How does a binder grip a surface that is part charged and part oily? Charged groups give up water reluctantly, while nonpolar ones gain from being covered, and an interface has to accommodate both. Our target, a YkgJ family cysteine cluster protein from Archaeoglobus fulgidus, poses this problem with glutamates, aspartates and arginines set among aromatic and aliphatic side chains. Our binder is a nanobody.

Here is the target: MSVNCFDGSSFCGKCCYETEMPLTEEDIARIEALGYSRSDFTVKDGEIVRLRNVNGKCFFLDSENRCRIYQHRPEGCRIYPAVFDGRDVIADRFCPKWREVNVENVRKSLLKLIERIYGKEFFEKQS

And here is the starting design: DVQLVESGGGSVQAGGSLRLSCAASGKTRYINAMGWFRQAPGKEREGVAAGKIYGDTTYYADSVKGRFTVSLDNAENTVYLQMNSLKPEDTALYYCAARILYFGGRLDERYYAYWGQGTQVTVSS

Structure prediction before any mutation:
Amino acid sequence: MSVNCFDGSSFCGKCCYETEMPLTEEDIARIEALGYSRSDFTVKDGEIVRLRNVNGKCFFLDSENRCRIYQHRPEGCRIYPAVFDGRDVIADRFCPKWREVNVENVRKSLLKLIERIYGKEFFEKQS
Amino acid sequence: DVQLVESGGGSVQAGGSLRLSCAASGKTRYINAMGWFRQAPGKEREGVAAGKIYGDTTYYADSVKGRFTVSLDNAENTVYLQMNSLKPEDTALYYCAARILYFGGRLDERYYAYWGQGTQVTVSS
């Protein structure tokens, strides 16, 4: 569950500037099926693959400040503003619509996503 | 589990320099940024400087630009703060912090999950 980043025709885009969104291989495959080349929209960050920024903004944020692939966004973008802060699932107040997310409704999905990106051992620190 | 240990604080006269260090230990592969925050007596804690572990991106508070330099040694999991042209206004307890969130404000402390105990910097006139 995500928030709607559009208000009428106006797109927020705040979290699309200098994005650090990590991608799953499923995210990448889905976006490739739209016709994009992996090398155009990804960067490696150690063992993590993230969305590529071009001139300080997500590759997919267009010149009209809109996400070109909004309906096919990476899973992390769909769950945002729910985030895992290292200790708990919270709503990121950087998003103007942070109050619209019910973090408990997405907690399981978010933690599974984190596990797929960072591996199961990520959560051993919390035991 | 991540542990942060600061060092390098001390007393110096205005115009002097200090170099702070912070070593991260434990399961550090999940850290994506490290940085420095400070709290002066009677004031709220504020962000000073931070850098991403991967890539060359660094952030600075306006009050320290041109005087302070943050750098990271990924092989040692260590962040440094070179503080030059120190002023009495820089007197504060300096904290090292580490971020594991994939989003967050550049110097917004809410997104830093791990914190050191702090090291005192005192700049006399």
């Amino acid at each position: 569950m995500s928030v709607n980043c559009f208000d009428g025709s106006s797109f927020c885009g705040k979290c699309c500037y200098e994005t650090e969104m990590p991608l799953t291989e499923e995210d990448i495959a889905r976006i490739e099926a739209l016709g994009y080349s992996r090398s155009d929209f990804t960067v490696k960050d150690g063992e993590i693959v993230r969305l590529r920024n071009v001139n300080g903004k997500c590759f997919f944020l267009d010149s009209e400040n809109r996400c070109r692939i909004y309906q096919h966004r990476p899973e992390g973008c769909r769950i945002y503003p729910a985030v895992f802060d290292g200790r708990d699932v919270i709503a990121d107040r950087f998003c103007p619509k942070w109050r619209e997310v019910n973090v408990e409704n997405v907690r399981k999905s978010l933690l599974k996503l984190i596990e797929r990106i960072y591996g199961k051992e990520f959560f051993e620190k919390q035991s | 589990d991540v542990q942060l240990v600061e060092s390098g604080g001390g007393s110096v006269q205005a115009g002097g320099s200090l170099r702070l260090s912070c070593a991260a230990s434990g399961k550090t592969r999940y850290i994506n940024a490290m940085g420095w925050f400070r709290q002066a007596p009677g004031k709220e804690r504020e962000g000073v400087a931070a850098g991403k572990i991967y890539g060359d991106t660094t952030y600075y508070a306006d009050s320290v630009k041109g005087r302070f330099t943050v750098s990271l040694d990924n092989a040692e999991n260590t962040v440094y703060l070179q503080m030059n042209s120190l002023k009495p206004e820089d007197t504060a307890l300096y904290y090292c912090a580490a971020r594991i969130l994939y989003f967050g404000g550049r110097l917004d402390e809410r997104y830093y999950a791990y914190w050191g105990q702090g090291t005192q910097v005192t700049v006399s006139s």

Numbering runs sequentially along each chain, rather than by an antibody convention. Every structure and effect on binding here is computed, and none has been tested experimentally. Each variant makes one or more swaps in the best design so far, which we call the template.

## Variant 1: K27Q + F103Y + Y111Q

The binder's K27, in CDR1, only grazes the target. In CDR3, F103 packs against the target's C15 and Y80, and Y111 leans on and hydrogen-bonds to the target's D92.

For this variant, the predicted affinity holds steady. Q27 meets the target's Q126, Y103 shifts to its F94, and Q111 finds no lasting partner. Gains may offset losses, but we cannot separate them. We keep the starting design.

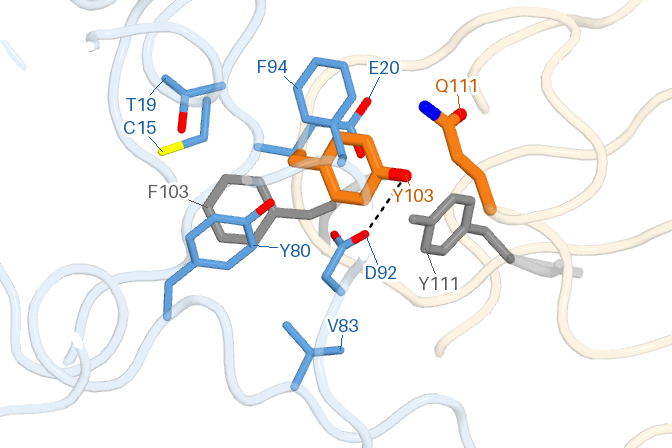
F103Y and Y111Q, with old side chains in gray, new ones in orange, and target residues including C15, Y80, D92 and F94 in blue. Only one of the repeated predictions is pictured each time, with dashes for its possible hydrogen bonds; the discussion ignores those that don't recur across predictions.

## Variant 2: Y30W

Y30, in CDR1, rests on the target's helical residues Y118 and F122. Tryptophan offers a larger ring system.

Predicted binding stays level with the template. W30 keeps both partners and adds the target's E121, while elsewhere some contacts shift and the binder's Y59 loses its hydrogen bond to the target's E18. The extra ring area apparently buys little, and the swap is left behind.

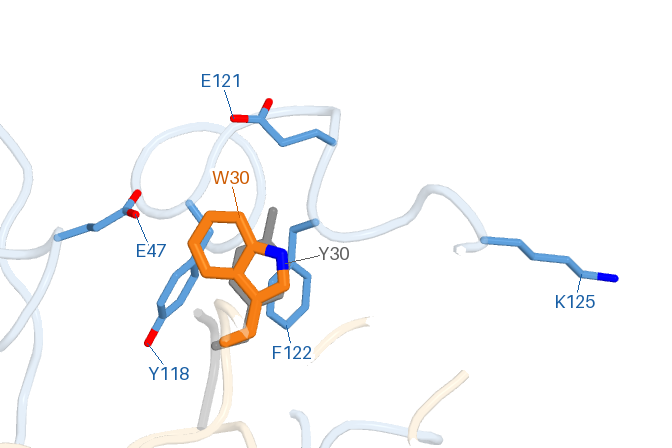
Y30W beside the target's Y118, E121 and F122.

## Variant 3: F103T

Now F103 alone changes, trading the ring that lies against the target's C15 and Y80 for a small, polar threonine.

The variant's computed affinity is maintained. T103 merely brushes the target's E20 and V83, so the ring seems to contribute less than its contacts suggest. The template stays.

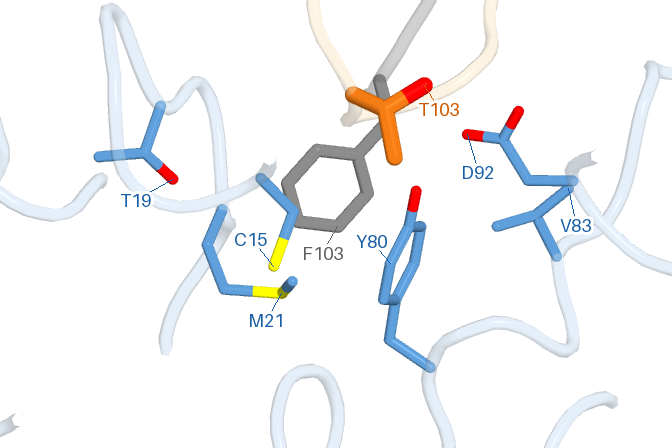
F103T, with the target's C15, M21, Y80 and V83.

## Variant 4: A113D

A113, in CDR3, hydrogen-bonds through its backbone to the target's R87. The swap replaces its methyl group with a negatively charged side chain.

With A113D, the complex is predicted to form far less readily. No reliable pose emerges, so we have no new contacts to inspect. Aspartate might have suited that arginine, but the target's D85 is also close, and repulsion or crowding could explain the loss. We discard the swap.

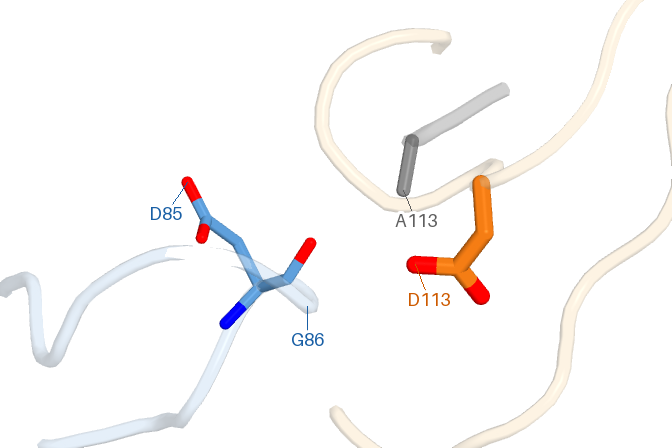
A113D near the target's D85 and G86.

## Variant 5: K27S + R99N + Y102D

K27 sits at the fringe of the interface. In CDR3, R99 forms a salt bridge with the target's E20, and Y102 covers the target's M21 and P22.

Here the predicted affinity declines sharply, and the model cannot place the binder with confidence. Plausibly, removing a positive partner for E20 and putting a carboxylate on nonpolar surface are both costly. No single swap can be blamed, and none is kept.

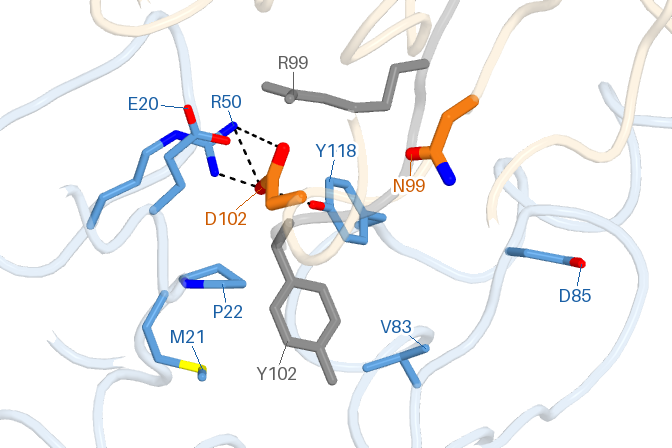
Y102D and R99N, with the target's E20, M21, P22 and V83.

## Variant 6: Y114D

Y114, at the end of CDR3, makes only glancing contact with the target's G86.

Modeled binding is about the same as the template's. D114 just reaches the target's R87, and the binder's Y59 again lets go of the target's E18. Aspartate is tolerated one step from position 113, probably because this side chain is so loosely engaged. The template is unchanged.

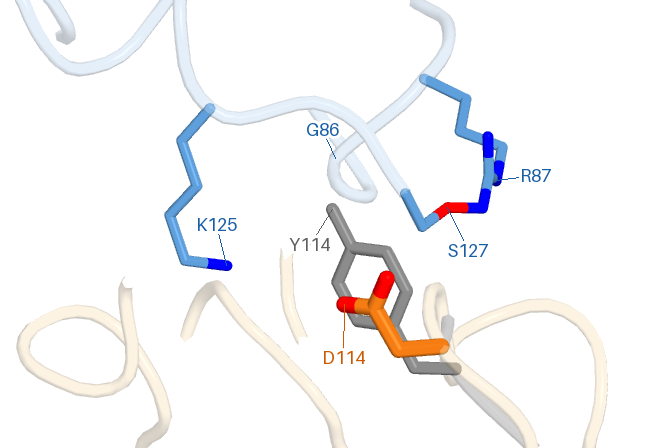
Y114D near the target's G86 and R87.

## Variant 7: Y30F

We return to Y30, on the target's Y118 and F122, and remove only its hydroxyl.

The expected affinity is preserved. F30 touches both rings and the target's E121, while the binder's Y59 loses its hydrogen bond. Three aromatic residues now perform alike here, suggesting that ring packing matters more than the particular ring. We stay with tyrosine.

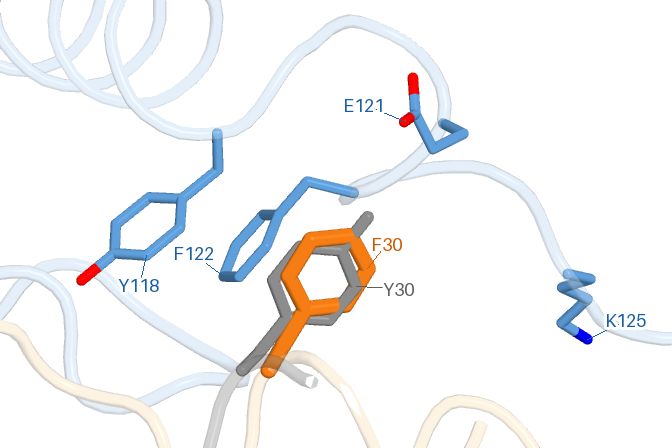
Y30F against the target's Y118, E121 and F122.

## Variant 8: L101K

L101, in CDR3, packs against F84 on a strand of the target. Lysine is longer and ends in a positive charge.

If the binder takes this swap, the complex is expected to form much less readily. There is no trustworthy pose to examine. A likely cost is stripping water from a charged group beside the target's V83, F84 and I90, even with D85 nearby. Lysine is dropped.

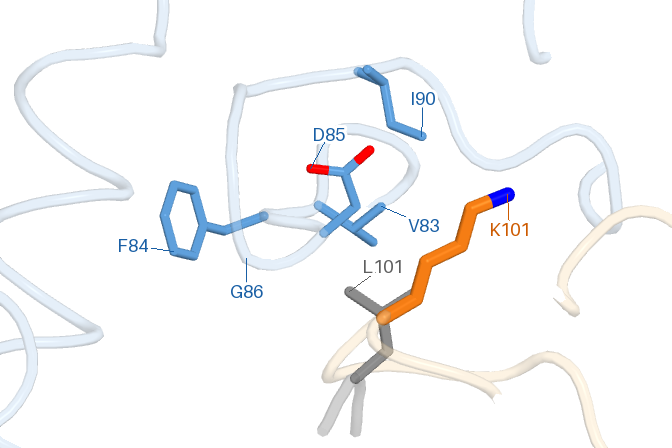
L101K among the target's V83, F84, D85 and I90.

## Variant 9: I100M

Next door, I100 lies against the target's D85, G86 and F122. Methionine is also nonpolar, but unbranched and more flexible.

For I100M, the predicted affinity holds. M100 retains G86 and F122 but leaves D85, and the binder's Y59 and F103 lose their contacts with the target's E18 and C15, respectively. Either nonpolar shape seems adequate, and isoleucine remains.

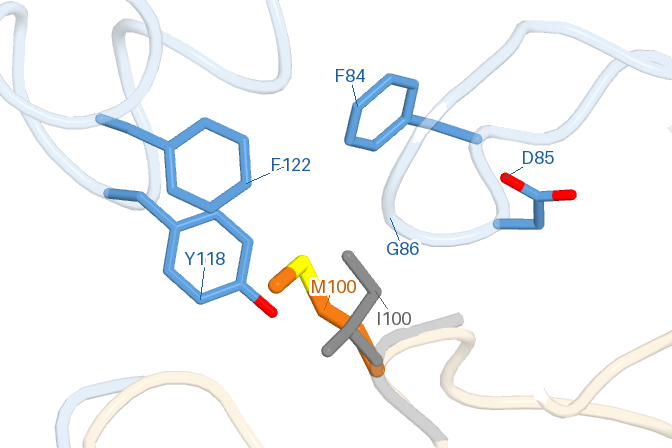
I100M with the target's D85, G86 and F122.

## Variant 10: F103Y

This time the hydroxyl on F103, neighbor of the target's C15 and Y80, is the only change.

Computed binding neither gains nor loses appreciably. Y103 packs on the target's E20, M21, Y80 and V83, and the binder's Y59 again loses its bond. The same tyrosine met the target's F94 in the first variant, which hints that this position has no fixed socket. We keep the template.

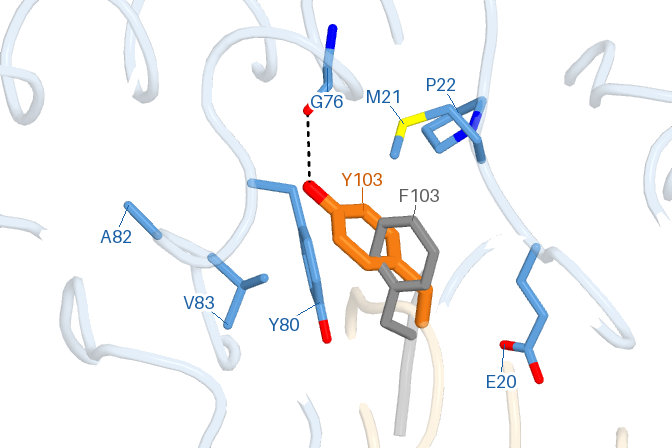
F103Y beside the target's E20, M21, Y80 and V83.

## Variant 11: R29Q + Y30T + R110L

R29, in CDR1, forms salt bridges with the target's E47 and E121 and hydrogen-bonds to the backbone of its Y118. Y30 packs on the target's Y118 and F122, while R110, in CDR3, skims its R93.

The variant's predicted affinity decreases, and its pose is uncertain. Losing both charge pairing and ring packing in CDR1 is a reasonable explanation, although R110L could contribute too. All three swaps are set aside.

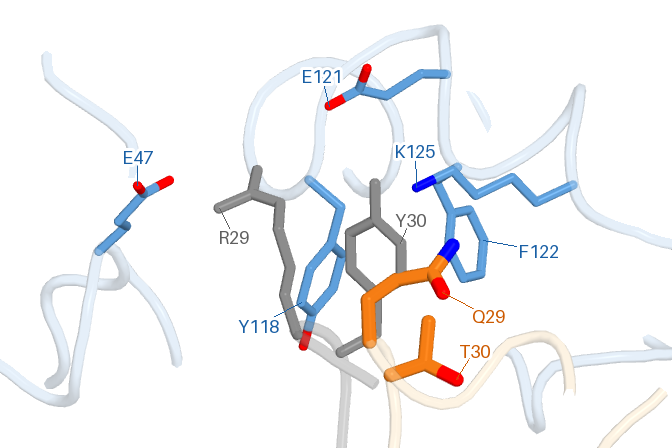
Y30T and R29Q, with the target's E47, Y118, E121 and F122.

## Variant 12: G105R

G105, in CDR3, has no side chain and no persistent contact with the target. Arginine adds length and positive charge.

With G105R, the complex is predicted to form more readily. R105 packs on the target's F94. Elsewhere, the binder's F103 moves from the target's C15 toward V83, its K52 comes near the like-charged R50, and Y59 loses its bond. Arginine's flat end suits an aromatic face and its charge suits an acidic site, either of which may explain the gain. This becomes our template.

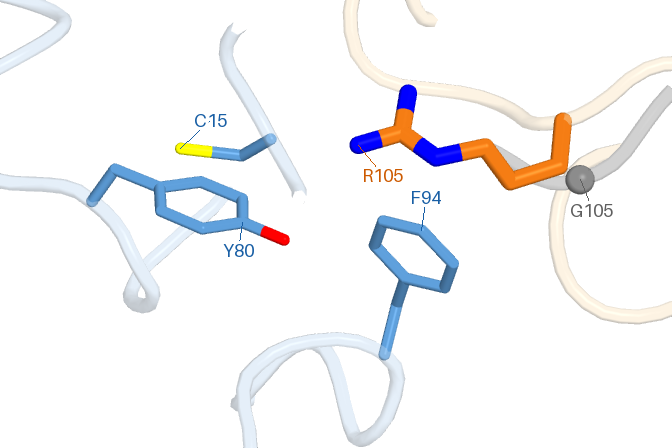
G105R near the target's C15, Y80 and F94.

## Variant 13: Y102W

In this template, Y102 packs on the target's P22 and Y118.

For the tryptophan variant, modeled affinity is essentially unchanged. W102 spreads over the target's E20, M21, P22, L110 and I114, but leaves Y118. The nonpolar patch evidently accepts a larger ring, and the contacts do not explain why broader coverage brings no gain. Tyrosine stays.

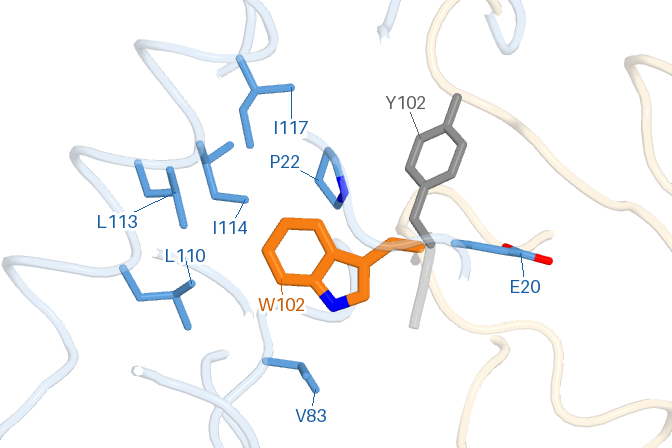
Y102W with the target's E20, P22, L110 and I114.

## Variant 14: I53T + D56G + R106G

I53 and D56, in CDR2, have no stable target contacts. R106, in CDR3, forms a salt bridge with the target's E18.

Predicted binding matches the template's. T53 grazes the target's D45, and neither glycine engages. Meanwhile, the binder's N32 gains a hydrogen bond to the target's E20, and its K52 packs on E20 and moves away from the target's R50. The lost bridge is either dispensable or compensated. We carry none of these swaps forward.

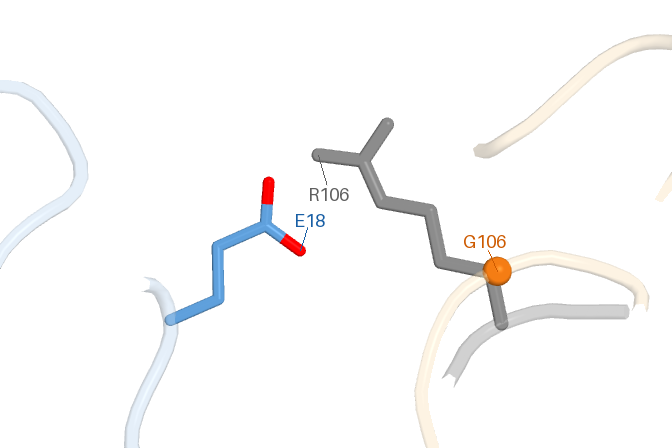
R106G beside the target's E18.

## Variant 15: L101A + F103V + G104N

All three positions are in CDR3. L101 currently packs on the target's V83, F84 and D85, F103 on its M21, Y80 and V83, and G104 has no regular partner.

The variant's computed affinity increases. A101 touches the target's D85, V103 its V83 and D92, and N104 hydrogen-bonds to its E18 and packs on E20. The binder's Y102 and Y111 also gain packing, on the target's V83 and I90 respectively, while K27 loses a hydrogen bond.

Smaller side chains may let the loop settle while asparagine adds a polar contact, but no swap can take sole credit. Leucine is not essential at 101 in this setting, so lysine's trouble was more likely its charge or length. We adopt all three.

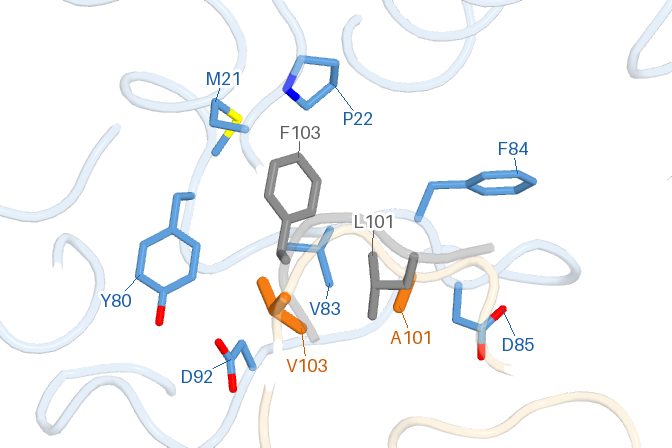
F103V and L101A, with the target's Y80, V83, F84, D85 and D92.

## What this target asks of a binder

The best design carries L101A + F103V + G104N + G105R. It is predicted to bind far better than the start, with moderate confidence in the modeled interface.

Here is its sequence: DVQLVESGGGSVQAGGSLRLSCAASGKTRYINAMGWFRQAPGKEREGVAAGKIYGDTTYYADSVKGRFTVSLDNAENTVYLQMNSLKPEDTALYYCAARIAYVNRRLDERYYAYWGQGTQVTVSS

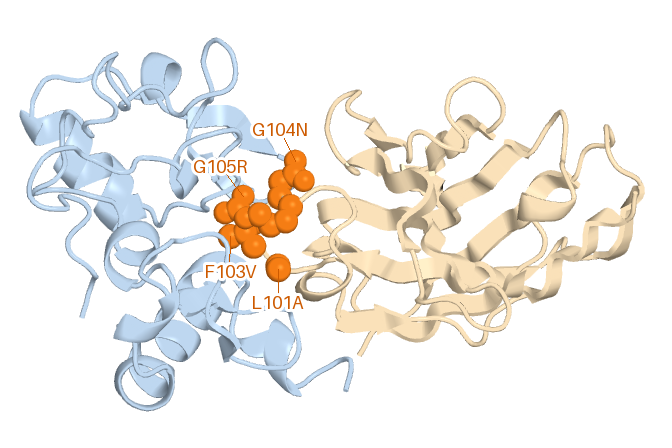
The final complex, with the target in pale blue, the binder in pale orange, and side chains that differ from the start as orange spheres.

The predictions favor an interface carried mainly by CDR3, with positive charges facing the target's acids. The binder's R29 pairs with E47, K52 and R99 with E20, and R106 with E18, though that last bridge appears negotiable. The clearest single gain is arginine at 105, which in the final model both packs on the target's F94 and pairs with its D92.

They also favor aromatic rings at binder position 30, against the target's Y118 and F122, and at 102, over its M21, P22, V83 and F84, with no reward for enlarging either. Position 100 accepts isoleucine or methionine. Small nonpolar residues at 101 and 103 are favored as a package with asparagine at 104.

Finally, the predictions argue against lysine at 101, aspartate at 113, and combinations that strip away both a salt bridge and its neighboring ring, as at 29 and 30 or at 99 and 102.